Scientist: The target is a phage-related protein from Cytophagales, possibly just one domain of it, and the binder is a 122-residue nanobody.

Target sequence: MAIFALQEIEEIKGKIKFFFLTIDGESQFEAFEAQIRTEGNLSSELVTVQVRMQEMAEMRNPMPQTKCRDLTPKNDPVKEYELKTKHLRVYLIHEEHRGRIVVLAGKKGTQPKDIKKFRKLKEAYLNSKQA

Starting nanobody: QVQLVESGGGLVQAGGSLRLSCAASGRTSSINEMGWFRQAPGKERDIVAAILSGSGKTYYADSVKGRFTISRDNAKNTVYLQMNSLKPEDTAVYYCNAKLGPLYITEDSFSWGQGTQVTVSS

The two are predicted to dock like this:
């Protein structure tokens, strides 16, 4: 049985706290980061991802569409965001009274599949809290 | 604070094998990931392999896939790099690395060993 938890990203400083969603102590972002680092060709964009998170945390409003897209379905109270670099996408939700929760990351080319997985993980996380 | 000690380097003929070890001590429960990097003379330090502490999932640079295997012995807090079918281009100083924070990029988020030399002769 999966155990969902949040790991605060203390390196990101600002008005909004950032967390990784973990499943049994490990995040999907962490797995993706390791993949990108060992592939090598997009490693520098991981630095850019951190910059995007930092910009969001400072609440410098608004972030341009090239950096951040609101994915929130109509009438869904839990906000969904996509942070963008040239080739990478990071998917997060906003949880009131907590902050931004990084759920998943992927490459631009796998975006439709990644959004489906992101929403499945979002729902699983939210349902785990109701128990 | 985490300390990393590498061992197992040496001189080996092309086609041979070598096994590197990295023993971790200190606050090892904070380690999210361990990995191996290498640096040849005049080159940048490049990632070779990584292993995630939680899942145990492994990742490899393309240049070593199928030849190198990273593994972990949780009881000994030790990570290994089994290097098979070695080539002269694998010659480098090999460094163990521990990722201590959620983001790899900040200097405070990781620790390095002192390195161990691997030399592959033709």
């Amino acid at each position: 049985m999966a155990i969902f938890a949040l790991q605060e990203i203390e390196e990101i400083k600002g008005k909004i706290k950032f967390f990784f969603l973990t499943i049994d102590g490990e995040s999907q972002f962490e797995a993706f980061e390791a993949q990108i680092r060992t592939e090598g060709n997009l490693s520098s964009e991981l630095v850019t991802v951190q910059v995007r998170m930092q910009e969001m945390a400072e609440m410098r409003n608004p972030m341009p569409q090239t950096k951040c897209r609101d994915l929130t379905p109509k009438n869904d109270p839990v906000k969904e965001y996509e942070l963008k670099t040239k080739h990478l996408r990071v998917y997060l939700i906003h949880e009131e009274h907590r902050g931004r929760i990084v759920v998943l990351a992927g490459k631009k080319g796998t975006q439709p599949k990644d959004i489906k997985k992101f929403r499945k993980l979002k729902e699983a996380y939210l349902n785990s809290k109701q128990a | 604070q985490v300390q990393l000690v590498e061992s197992g380097g040496g001189l080996v003929q092309a086609g041979g094998s070598l096994r590197l070890s990295c023993a971790a001590s200190g606050r090892t429960s904070s380690i999210n990931e361990m990995g191996w990097f290498r640096q040849a003379p005049g080159k940048e330090r490049d990632i070779v392999a990584a292993i995630l502490s939680g899942s145990g999932k492994t990742y490899y640079a393309d240049s070593v896939k199928g030849r190198f295997t990273i593994s972990r012995d949780n009881a000994k807090n030790t990570v290994y790099l089994q290097m098979n079918s070695l080539k002269p281009e694998d010659t480098a100083v090999y460094y163990c690395n521990a990722k201590l924070g959620p983001l790899y990029i900040t200097e405070d988020s990781f620790s390095w060993g002192q390195g161990t030399q691997v030399t592959v002769s033709s």

Where does it sit on the target?

Colleague: The site combines a helical surface, including target E30, A31, E33, A34, Q35, R37, T38, L46 and Q50, with strand residues Q7 and F20 and loops bearing I9, E11, I12 and D24 to E26. Numbering runs sequentially along each chain, without an antibody scheme. All structures and binding changes here are computed, and none has been checked by measurement.

Scientist: What does Y to L at position 59, in the binder's CDR2, do?

Colleague: Predicted binding is much weaker. The tyrosine lies against target A31, A34, Q35 and T38 and hydrogen bonds to the A31 backbone. With leucine there is no reliable pose to inspect, but a smaller side chain may cover that helix poorly. The starting design remains the incumbent, our best so far.

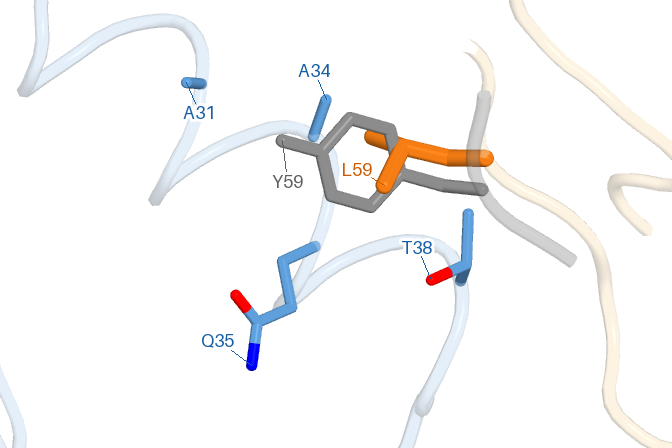
Y to L at position 59 near target A31, A34, Q35 and T38, with the old side chain gray, the new one orange and target residues blue. Here and below, any dashes link polar atoms that lie close in one sampled model; the discussion ignores those that don't recur across predictions.

Scientist: And I to L at position 105, in CDR3?

Colleague: Predicted binding is about the same. Isoleucine only grazes target Q50, while leucine rests against Q50 and E11. The added contact brings no clear benefit, so isoleucine stays.

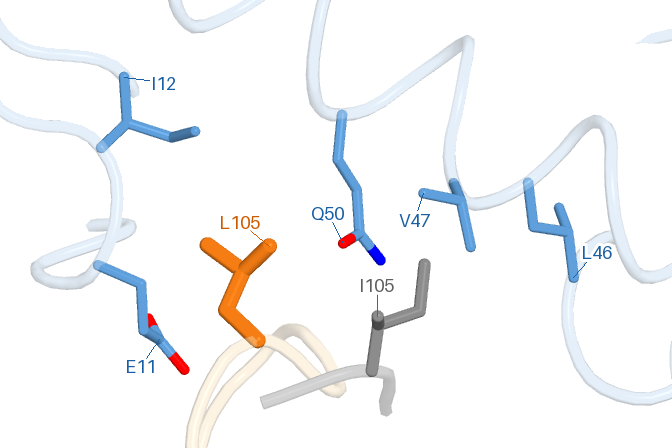
I to L at position 105, with target E11, I12, L46, V47 and Q50.

Scientist: What about I to R at position 105?

Colleague: That is expected to hurt badly. The light touch on target Q50 gives way to a complex that cannot be placed with confidence. Perhaps this spot accepts a compact hydrophobic group but not a long, charged one, even with target E11 nearby.

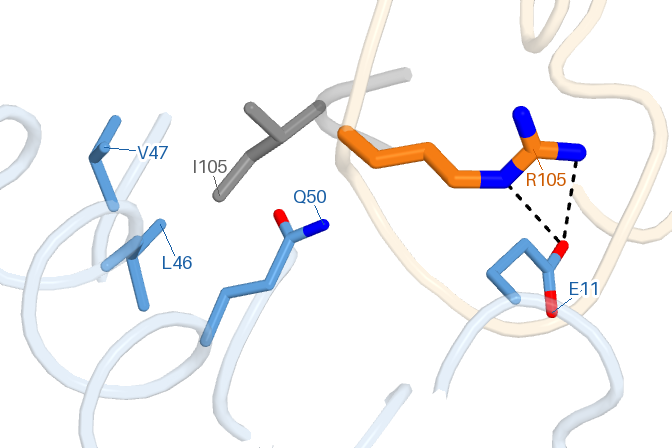
I to R at position 105, with target E11, L46, V47 and Q50.

Scientist: How does P to L at position 102, also in CDR3, fare?

Colleague: It outperforms the incumbent in silico and takes its place. Proline sits against target I9, E11 and F20. Leucine keeps I9 and F20, reaches Q7 and makes a backbone hydrogen bond to E11. Unlike proline, it has a backbone NH to donate, so the gain may come from the main chain as well as the hydrophobic side chain.

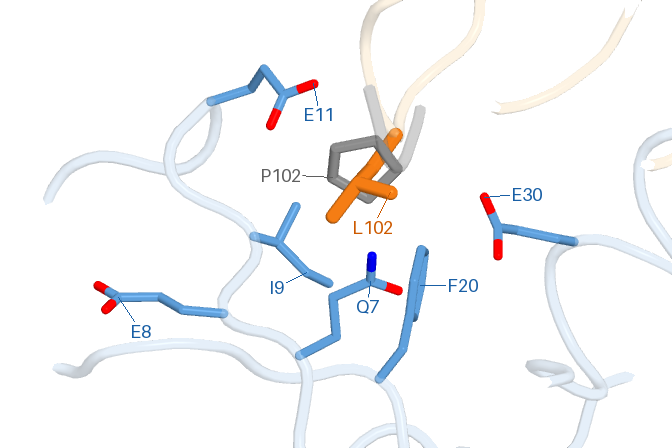
P to L at position 102, with target Q7, E8, I9, E11, F20 and E30.

Scientist: With L102 in place, what about Y to S at position 104?

Colleague: Predicted binding hardly changes. The tyrosine leans on target R37, and its backbone hydrogen bonds to target E33. Serine keeps those contacts and adds hydrogen bonds to E33 and R37, while binder K99 no longer sits near the like-charged R37. The ring seems dispensable, perhaps because polar contacts compensate, but the replacement is not kept.

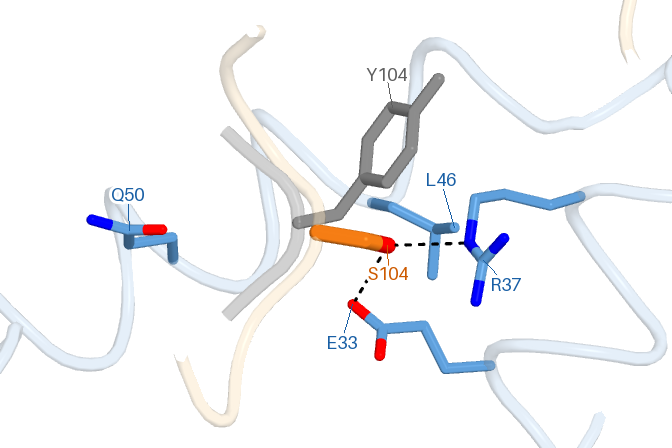
Y to S at position 104, with target E33, R37, L46 and Q50.

Scientist: And Y to G at position 59?

Colleague: The variant underperforms severely in silico and yields no trustworthy pose. Glycine has no side chain to lay across target A31, A34, Q35 and T38, which suggests that covering this surface matters.

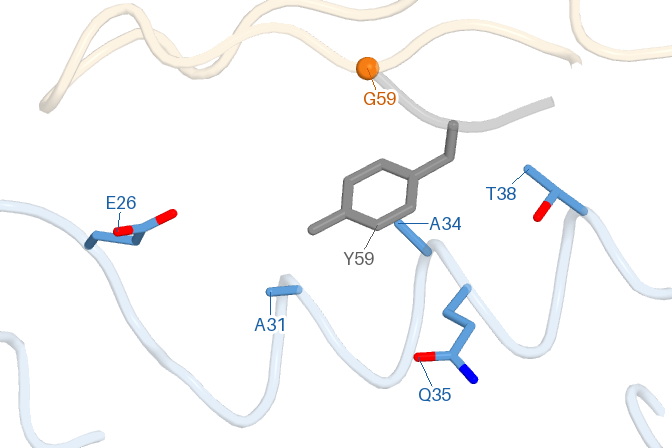
Y to G at position 59, with target E26, A31, A34, Q35 and T38.

Scientist: What happens with G to R at position 54, in CDR2?

Colleague: It is expected to help, and this variant becomes the incumbent. Glycine makes no lasting contact, whereas arginine reaches target G25 and hydrogen bonds to its backbone. Binder S55 loses some packing against target E26, but the new hold on the loop apparently outweighs that. A positive charge may also suit this acidic loop, though no salt bridge appears.

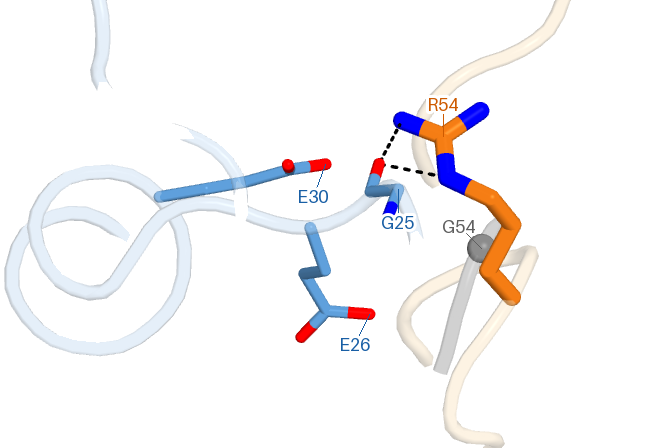
G to R at position 54, with target G25, E26 and E30.

Scientist: Suppose Y to W at position 59 comes together with L to I at position 102?

Colleague: Predicted binding is far weaker. Binder Y59 covers the target helix, and L102 meets target Q7, I9, E11 and F20, but the variant has no dependable pose for comparison. Tryptophan could be too bulky, or isoleucine's branching near the backbone could be awkward. Neither can be blamed individually, and neither is kept.

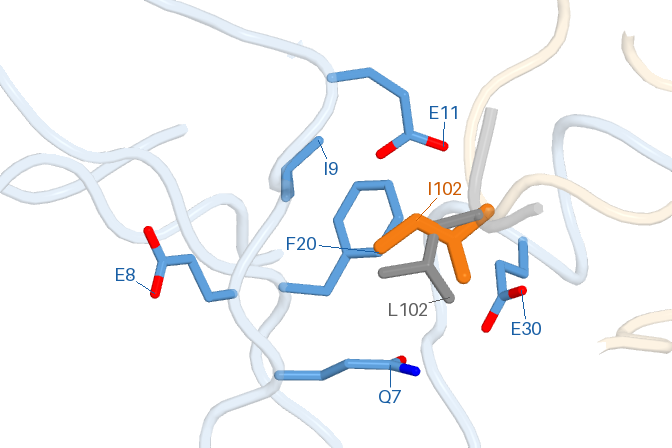
L to I at position 102, with target Q7, E8, I9, E11, F20 and E30.

Scientist: How about K to T at position 57, in CDR2?

Colleague: It underperforms in silico, so lysine stays. Lysine has no persistent target contact and threonine merely brushes target E26, so the contacts don't explain the loss. Removing a positive charge near an acidic surface is one possibility.

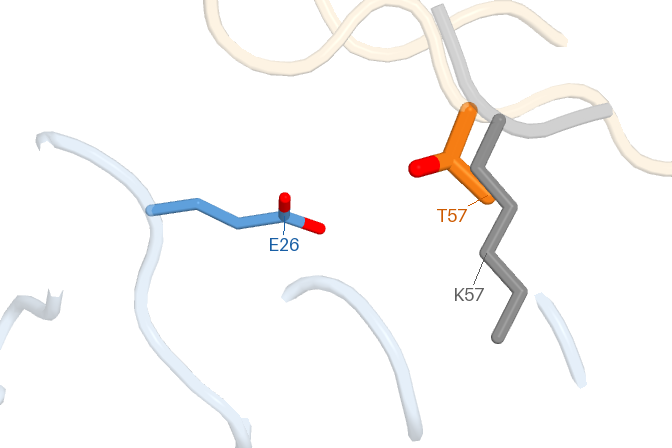
K to T at position 57, with target E26.

Scientist: And S to Y at position 109, in CDR3?

Colleague: The expected effect is neutral, and the incumbent stands. Serine scarcely reaches target E11, while tyrosine settles against it. Meanwhile binder S55 trades a hydrogen bond to target E26 for packing, so gain and loss may cancel.

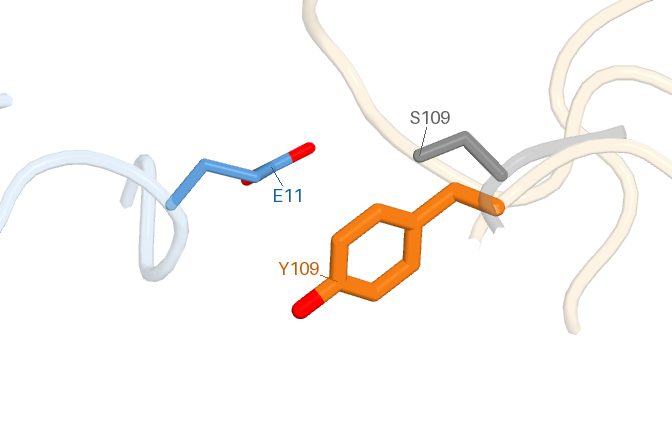
S to Y at position 109, with target E11.

Scientist: What does Y to L at position 59 do now that L102 and R54 are present?

Colleague: Again, it is expected to hurt greatly. This time there is a pose: leucine keeps target A34 and Q35 but loses A31 and T38. Binder K57 moves against A31, and S55 swaps a hydrogen bond to target E26 for packing. Leucine appears unable to span the helix as the ring does, so tyrosine stays.

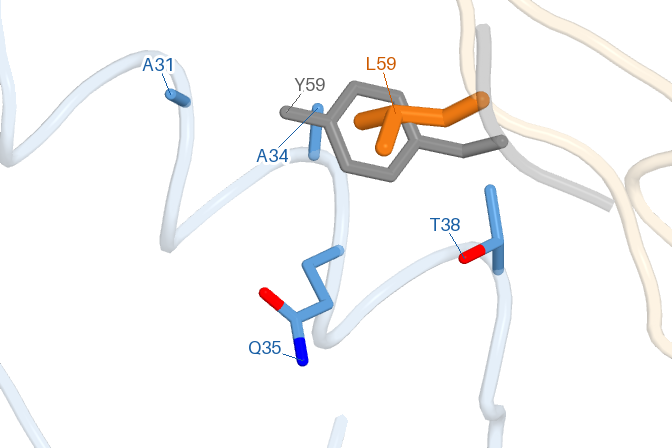
Y to L at position 59, with target A31, A34, Q35 and T38.

Scientist: What about S to H at position 55, in CDR2?

Colleague: Predicted binding becomes much weaker. Serine hydrogen bonds to target E26 through both backbone and side chain. Histidine only rests against E26 and bonds to the target D24 backbone instead. Binder K57 gains a salt bridge with E26, but that does not seem to replace serine's close polar fit.

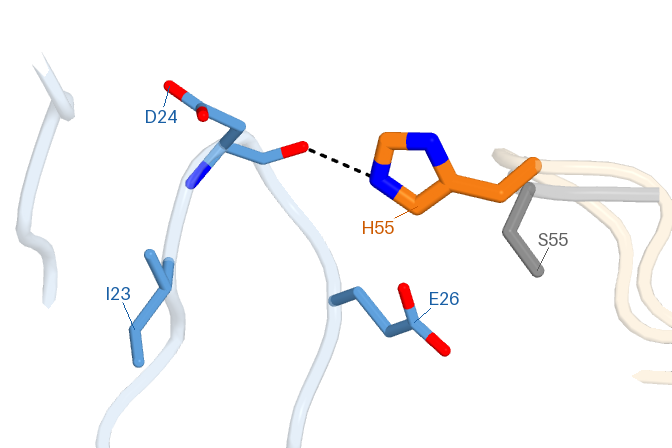
S to H at position 55, with target I23, D24 and E26.

Scientist: And S to Y at position 55, combined with S to K at position 109?

Colleague: The pair underperforms by a wide margin in silico. Tyrosine spreads over target D24, G25 and E26 and bonds to the D24 backbone, but serine's hydrogen bonds to E26 vanish, as does binder R54's packing on G25. Lysine, like the serine it replaces, just skims target E11. The resemblance to histidine points toward position 55, though this variant cannot separate the replacements.

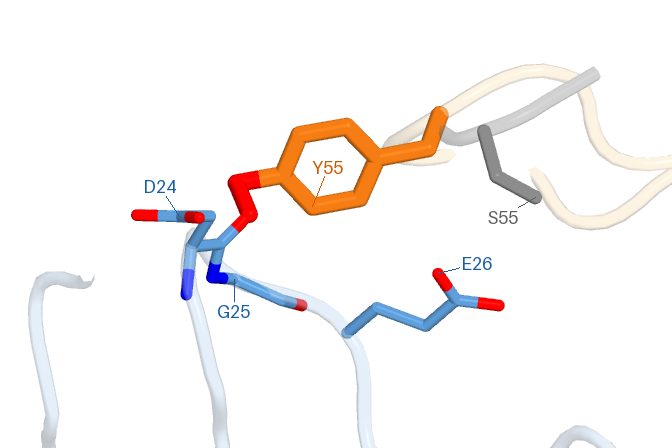
S to Y at position 55, with target D24, G25 and E26.

Scientist: How does N to L at position 32, in CDR1, turn out?

Colleague: In silico it is level with the incumbent, and asparagine stays. Both side chains make only glancing contact with target E30, and a hydrophobic group has little to offer a carboxylate.

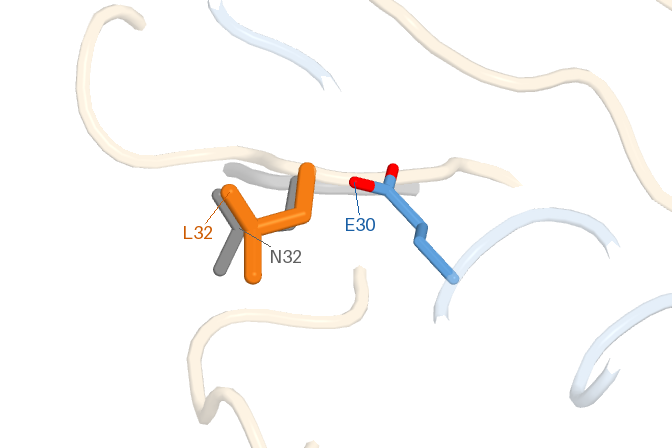
N to L at position 32, with target E30.

Scientist: What about N to R at position 32 together with Y to I at position 104?

Colleague: Predicted binding is stronger, and both enter the incumbent. Where asparagine hardly meets target E30, arginine forms a salt bridge with it and hydrogen bonds to target Q7. Isoleucine gives up tyrosine's contact with target R37 and the backbone bond to target E33, but still lies against E33 and reaches the hydrophobic L46. Binder R54 also gains contact with target E26. Either replacement could contribute, and neither appears alone.

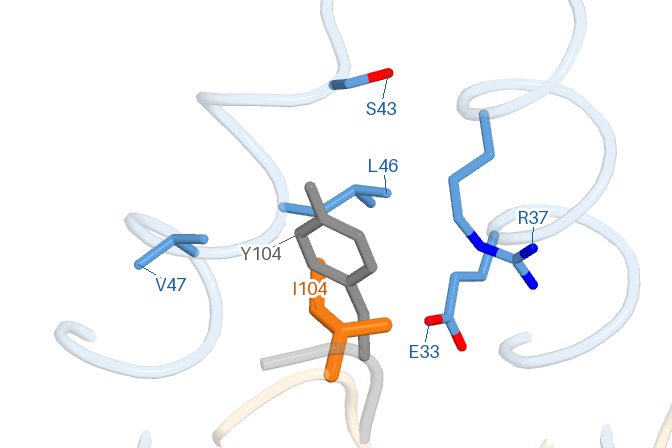
Y to I at position 104, with target E33, R37, S43, L46 and V47.

Scientist: And S to L at position 55?

Colleague: That is expected to hurt, so serine stays. Leucine keeps the backbone hydrogen bond to target E26 and nestles against it, but has no hydroxyl for the side-chain bond. A new salt bridge between binder K99 and target E30 does not make up the difference. Every replacement here loses that side-chain bond, which suggests it matters.

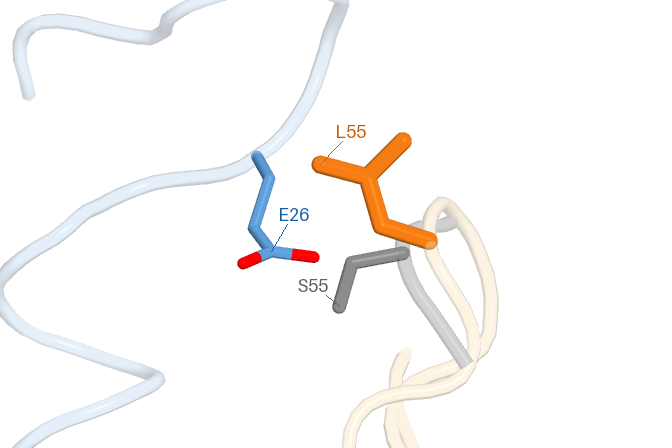
S to L at position 55, with target E26.

Scientist: Which design comes out best overall?

Colleague: The one carrying P to L at position 102, G to R at position 54, N to R at position 32 and Y to I at position 104. Its predicted binding is far stronger than the starting design's, and its interface is modelled with confidence.

Final nanobody: QVQLVESGGGLVQAGGSLRLSCAASGRTSSIREMGWFRQAPGKERDIVAAILSRSGKTYYADSVKGRFTISRDNAKNTVYLQMNSLKPEDTAVYYCNAKLGLLIITEDSFSWGQGTQVTVSS

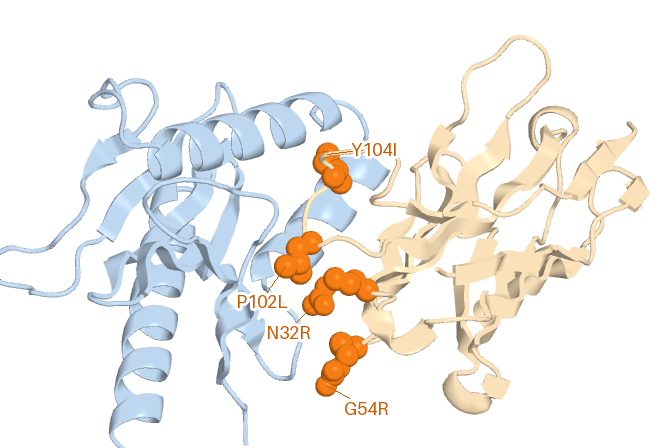
The whole final complex, with the target pale blue, the binder pale orange and side chains that differ from the start as orange spheres.

Scientist: So what does this target want from a binder?

Colleague: The predictions favor tyrosine at binder position 59, spanning the helix around target A34, Q35 and T38, and a small hydrogen-bonding serine at 55 for target E26. In CDR3 they favor leucine at 102 beside target Q7 and F20, and isoleucine or leucine at 105 near Q50. Arginine suits position 54, by the G25 loop, and lysine is preferred to threonine at 57. Arginine at 32, facing target E30, and isoleucine at 104, against L46, are supported only as a pair.

Other contacts persist without being varied: binder L103 against target I9, I12 and F20, binder I47 and L52 along the helix, and salt bridges from binder E33 to target R37 and binder K99 to target E33. The predictions argue against shrinking position 59, putting bulky side chains at 55 or placing arginine at 105.